Scientist: The binder covers a patch of a bacterial Tox-ART-HYD1 domain-containing protein, where a helix lies beside a loop running into a strand.

The target is MGGDTGKQSLYHYTNEKGANGIFDSNQLNPSLKANNPKDVRYGDGQYLSDIAPETKTPAQLAKQFINVPNKYKYTHYVEIDVSGLEVIKGRDGVFVIPNETALDLIGRIVRSGKVGGK

The starting minibinder, of 91 residues, is SRRMRRLIRALIRGARRLMRFLRRQRPSSEIRRMLRLLRNIRRILEYMLRTGATNNLMFNFRQQVDRLIEAAIFPEMDEFIRMMQELLRMQ

Colleague: Its second and third helices face that patch. All structures and outcomes here are computed, and none has been tested experimentally.

Scientist: The first design has alanine in place of Arg33, histidine in place of Asn60, arginine in place of Gln63 and aspartate in place of Arg67. Both original arginines form salt bridges with target Asp24. Asn60 hydrogen-bonds to target Asn26, and Gln63 rests against target Phe23. Tell me what this does to predicted affinity.

Colleague: It lowers it sharply, leaving no reliable pose. Removing those salt bridges and putting a negative charge near target Asp24 probably both hurt.

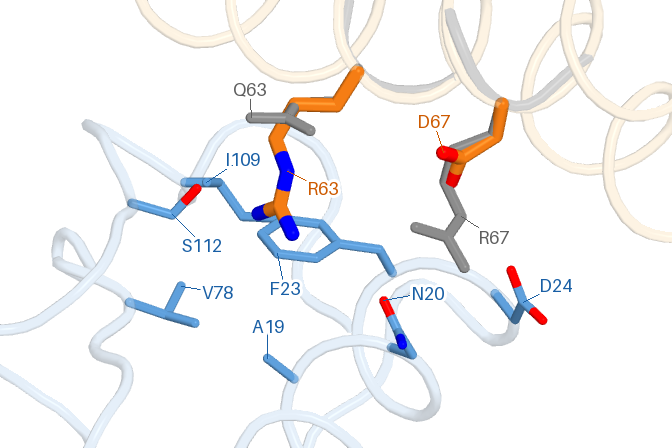
Binder Asp67 and Arg63 overlaid on the parent pose near target Phe23 and Asp24, with old side chains gray, new ones orange and target residues blue. Dashes in these pictures mark polar contacts in a single prediction; the description keeps to bonds found in a majority of the models.

Scientist: Imagine isoleucine in place of Gln63 and glutamine in place of Arg67, which also contacts target Asn20 and Phe23. How would affinity compare?

Colleague: It is predicted to be lower, with an uncertain pose. Glutamine cannot form a salt bridge, and here nothing seems to compensate.

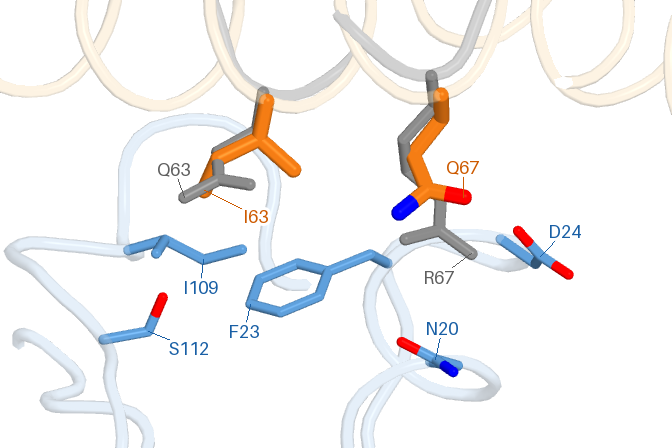
Binder Ile63 and Gln67 near target Asn20, Phe23 and Asp24.

Scientist: With glutamate in place of both Gln63 and Arg67, over that same target helix, does predicted binding go down?

Colleague: Yes, steeply, and no clear pose emerges. Added carboxylates would plausibly repel target Asp24.

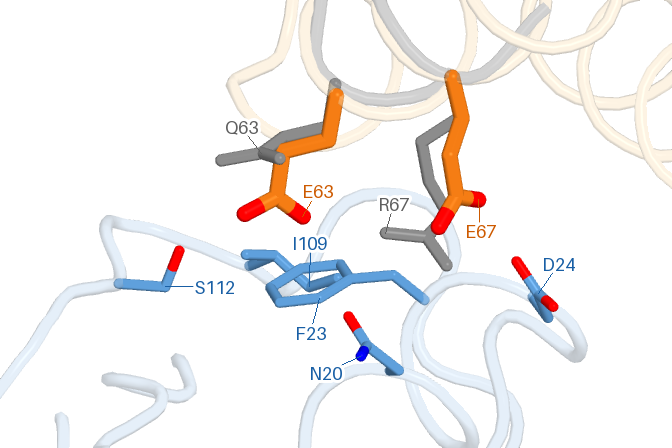
Binder Glu63 and Glu67 overlaid on the parent pose near target Phe23 and Asp24.

Scientist: Take phenylalanine in place of Asn40, which hydrogen-bonds to target Asp24's backbone, and glutamine in place of Phe59, which covers target Ile109, Val110 and Arg111. True or false: this outperforms the parent sequence.

Colleague: False, it is predicted to do far worse, without a dependable pose. Phenylalanine's side chain cannot make that bond, and glutamine offers less nonpolar surface. Either could matter.

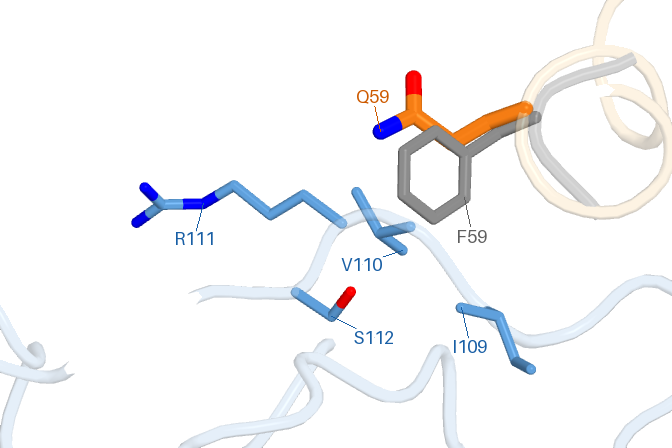
Binder Gln59 overlaid on the parent pose beside target Ile109 to Ser112.

Scientist: Now arginine in place of Asn55, which has no steady contact, tyrosine in place of Phe59, over the target strand, and again isoleucine in place of Gln63 and glutamine in place of Arg67. Is binding expected to hold, rise or fall?

Colleague: To rise, so this becomes the parent sequence. Tyr59 keeps the ring's contacts and adds hydrogen bonds to target Ser112, including its backbone. Ile63 meets target Phe23 and Ile109, Gln67 hydrogen-bonds to target Asp24, and Arg55 grazes target Val110. Binder Asn60 also gains a bond to target Gly107's backbone. Since the mutations at 63 and 67 did worse by themselves, Tyr59, Arg55 or both apparently turn the result around.

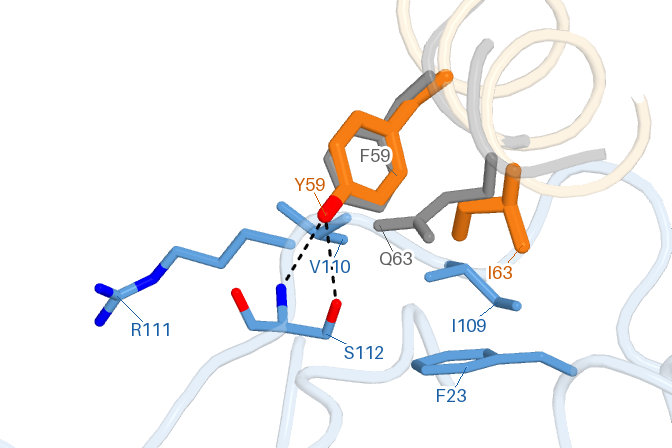
Binder Tyr59 and Ile63 beside target Phe23 and Ile109 to Ser112.

Scientist: Tell me the predicted effect of arginine in place of Ala10 and serine in place of Glu30, neither of which steadily touches the target.

Colleague: Affinity stays about level. The new residues make no lasting contact either, and the parent sequence stands.

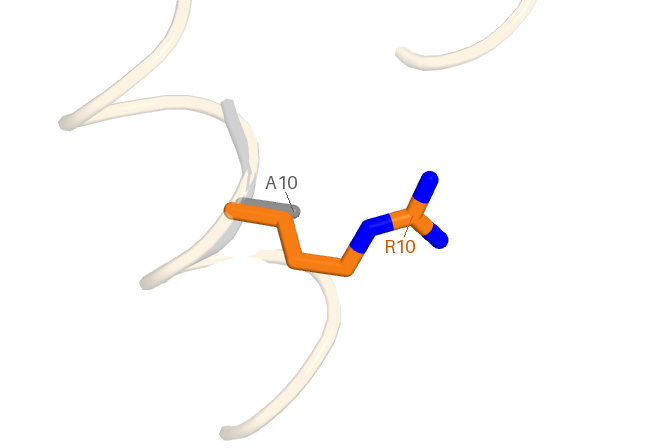
Binder Arg10, with no target residue close enough to draw.

Scientist: Imagine phenylalanine in place of Leu37, which brushes target Asp24, and lysine in place of Leu57, which sits against target Gly107. How does that compare?

Colleague: Predicted affinity is much lower, and the placement is unreliable. Glycine lets a partner approach closely, which may suit leucine better than charged lysine. The bulkier ring could also crowd the interface.

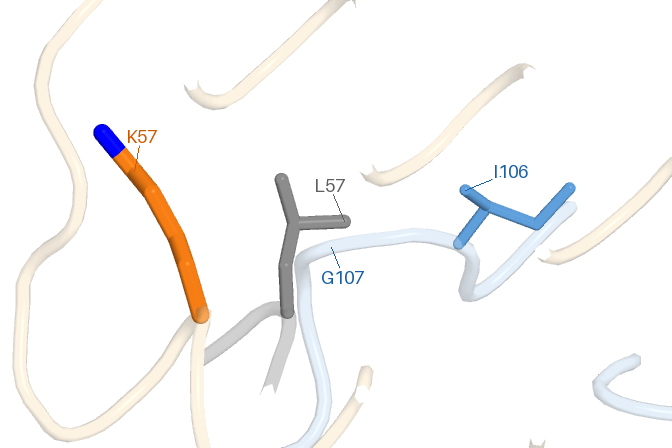
Binder Lys57 near target Ile106 and Gly107.

Scientist: What about arginine in place of Ala10 with asparagine in place of Ala15, both away from the target in the first helix? Does binding drop?

Colleague: No, it is predicted to rise, and both mutations join the parent sequence. Neither makes a steady target contact, so contacts don't explain the gain.

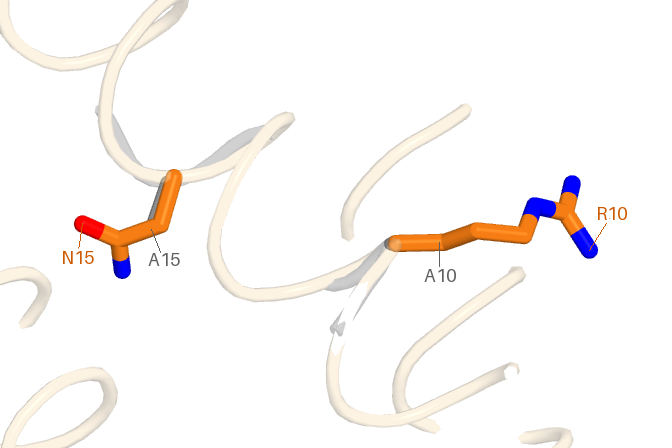
Binder Arg10 and Asn15, with no target residue close enough to draw.

Scientist: True or false: arginine in place of both Ser29 and Asp66, which lack steady target contacts, beats the parent sequence.

Colleague: True in the predictions, and both are carried forward. Arg29 stays clear, Arg66 just reaches target Phe23, and binder Gln67 gains a hydrogen bond to target Asn20. More positive charge may suit the surroundings of target Asp24, though neither mutation is isolated.

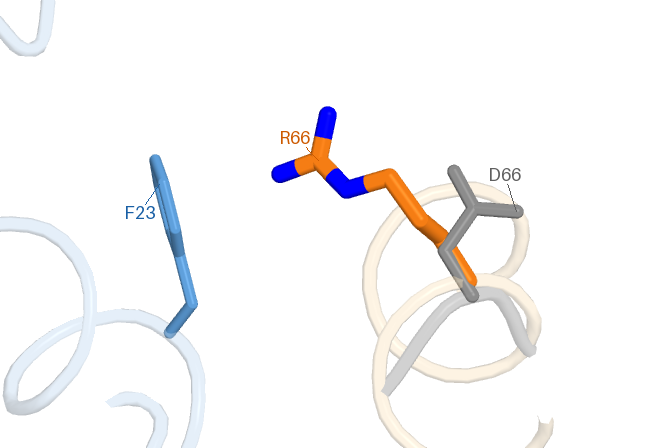
Binder Arg66 near target Phe23.

Scientist: Consider glutamate in place of Asn40, the partner of target Asp24's backbone, and leucine in place of Tyr59, which reaches along the target strand to Ser112. Is binding kept, gained or lost?

Colleague: Much is predicted to be lost. Glu40 touches target Ser25 but drops the backbone bond. Leu59 still meets target Ile109 and Val110, but no longer Arg111 or Ser112, and binder Ile63 loses target Ile109. Leucine lacks tyrosine's reach and hydroxyl, and glutamate may be unwelcome near an aspartate.

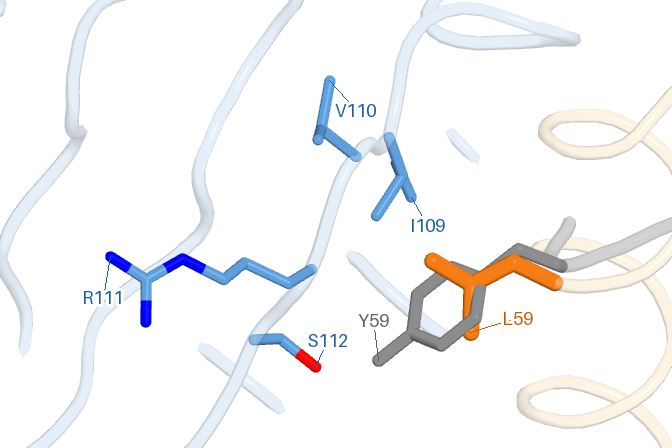
Binder Leu59 beside target Ile109 to Ser112.

Scientist: Arg43 pairs with target Asp104 and leans on target Ile106, while Asn60 bonds to target Asn26 and Gly107. Tell me what lysine in place of Arg43 and threonine in place of Asn60 do.

Colleague: They cut predicted affinity heavily. Lys43 keeps the Ile106 contact but loses the salt bridge, and Thr60 only skims target Asn26 and Ile109. Target Asp24 also trades binder Arg33 for Arg36. Similar charge or polarity seems insufficient without the right reach and shape.

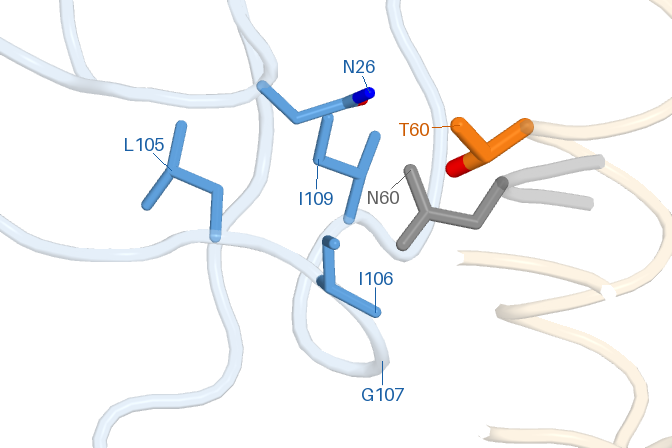
Binder Thr60 near target Asn26, Gly107 and Ile109.

Scientist: Imagine tyrosine in place of Arg33, isoleucine in place of Leu57, serine in place of Gln64 and arginine in place of Glu70. The originals respectively pair with target Asp24, rest on Gly107, bond to Phe23's backbone and graze Asn20. How would affinity compare?

Colleague: It is predicted to be far lower. Tyr33 hydrogen-bonds to target Asp24 without the charge pairing, Ile57 hardly meets the target loop, Ser64 loses the backbone bond, and Arg70 still only grazes. Binder Asn40 gains contacts, but Ile44, Asn56 and Asn60 each lose some with the loop, suggesting a shifted fit.

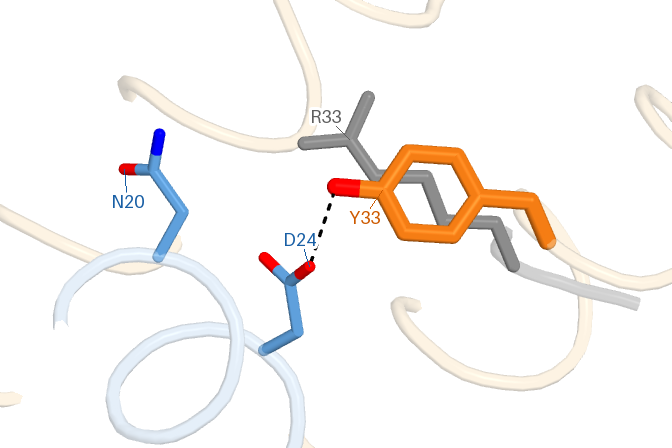
Binder Tyr33 near target Asn20 and Asp24.

Scientist: With glycine in place of Tyr47, which lies against target Ile106, and lysine in place of Gln64, the partner of target Phe23's backbone, does binding go down?

Colleague: Yes, greatly in the predictions, with no trustworthy pose. Glycine removes the ring and tends to loosen helices, while lysine may not reproduce the amide's bond.

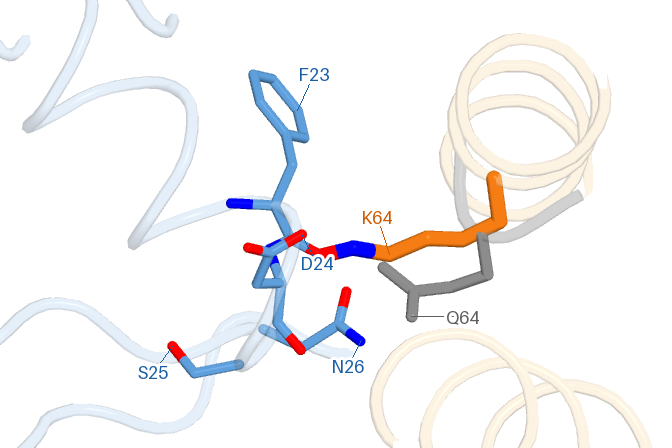
Binder Lys64 near target Phe23 to Asn26.

Scientist: Take leucine in place of both Tyr47, on target Ile106, and Gln67, which bonds to target Asn20 and Asp24. True or false: this outperforms the parent sequence.

Colleague: False, it is predicted to fall well short. Leu47 scarcely reaches Ile106, and Leu67 touches target Phe23 but cannot make those hydrogen bonds. Binder Arg36 gains a salt bridge to Asp24, but other packing slips. Nonpolar character alone seems not to be enough.

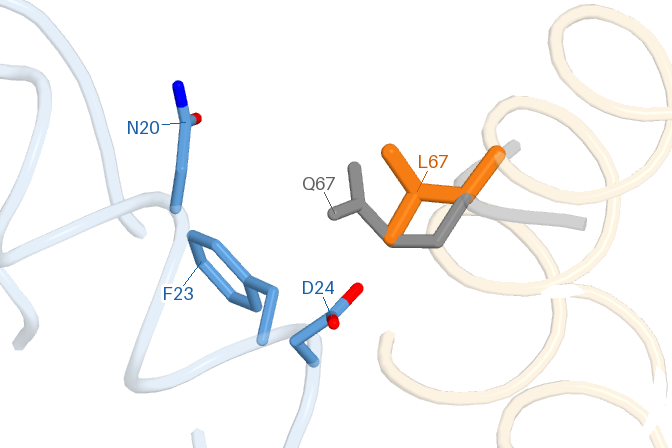
Binder Leu67 near target Asn20, Phe23 and Asp24.

Scientist: Now glutamate in place of Arg33, phenylalanine in place of Arg43, glutamine in place of Tyr59 and arginine in place of Gln67. The originals hold target Asp24, Asp104, Ser112 and Asn20, respectively. Is binding kept, gained or lost?

Colleague: A large loss is expected, and the pose is unresolved. Restoring Arg67 comes with removal of both salt-bridging arginines and the tyrosine ring, so this says little about position 67 itself.

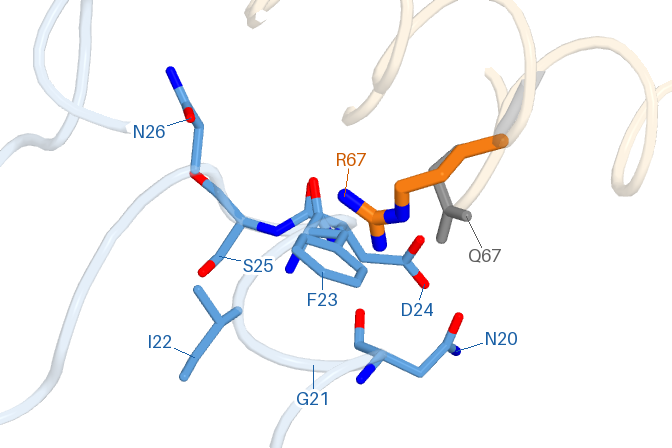
Binder Arg67 overlaid on the parent pose near target Asn20 to Asn26.

Scientist: Tell me about isoleucine in place of Leu37, lysine in place of Asn40, threonine in place of Asn56 and methionine in place of Gln64. Leu37 now rests against target Asp24, and the amides bond to the target backbone at Asp24, Gly107 and Phe23.

Colleague: Predicted affinity plunges, leaving no convincing placement. Losing these backbone-binding amides together is a plausible cause, though their shares can't be separated.

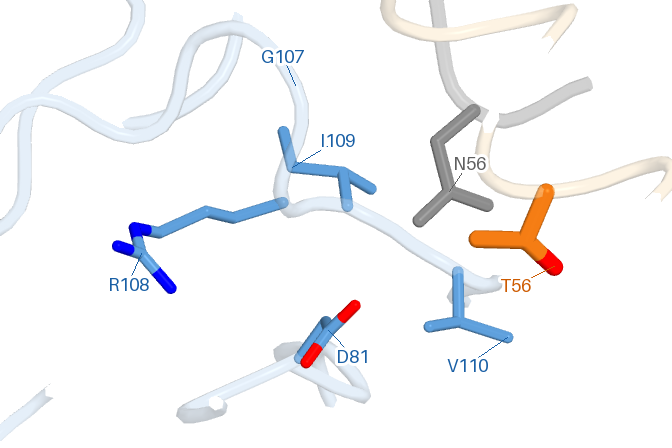
Binder Thr56 near target Gly107 to Val110 and Asp81.

Scientist: Imagine tyrosine in place of Leu37, beside target Asp24, and arginine in place of Asn56, bonded to target Gly107. How would that compare?

Colleague: It is predicted to bind much more weakly, with no settled pose. Both replacements are larger and may not fit such close quarters.

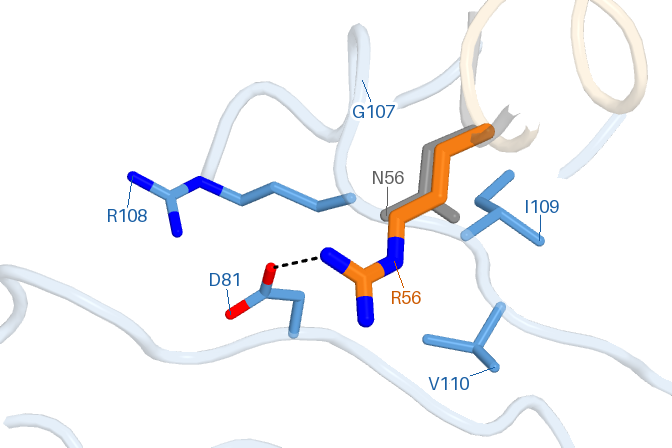
Binder Arg56 near target Gly107 to Val110 and Asp81.

Scientist: Which design is best overall?

Colleague: The one carrying Arg10, Asn15, Arg29, Arg55, Tyr59, Ile63, Arg66 and Gln67. It is predicted to bind far better than the start, with a confident interface.

Its sequence is SRRMRRLIRRLIRGNRRLMRFLRRQRPSREIRRMLRLLRNIRRILEYMLRTGATRNLMYNFRIQVRQLIEAAIFPEMDEFIRMMQELLRMQ

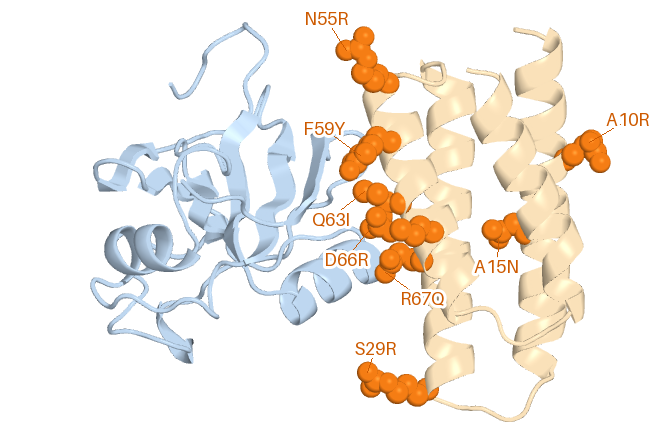
The final complex, with the target pale blue, the binder pale orange and side chains that differ from the start as orange spheres.

Scientist: So what does this target want from a binder?

Colleague: The predictions favor arginines at binder positions 33 and 43 for target Asp24 and Asp104, and amides at 40, 56, 60 and 64 for the target's backbone. They favor binder Ile44, Tyr47 and Leu57 against target Ile106 and Gly107, Leu37 beside target Asp24, and a ring at 59, with tyrosine reaching target Ser112. Alongside Tyr59 and Arg55, Ile63 suits target Phe23 and Ile109, and Gln67 suits target Asn20 and Asp24.

Because the mutations came in groups, these preferences are inferences. The predictions argue against acids near target Asp24, extra bulk at binder positions 37 and 56, and giving up the rings or the backbone-binding amides.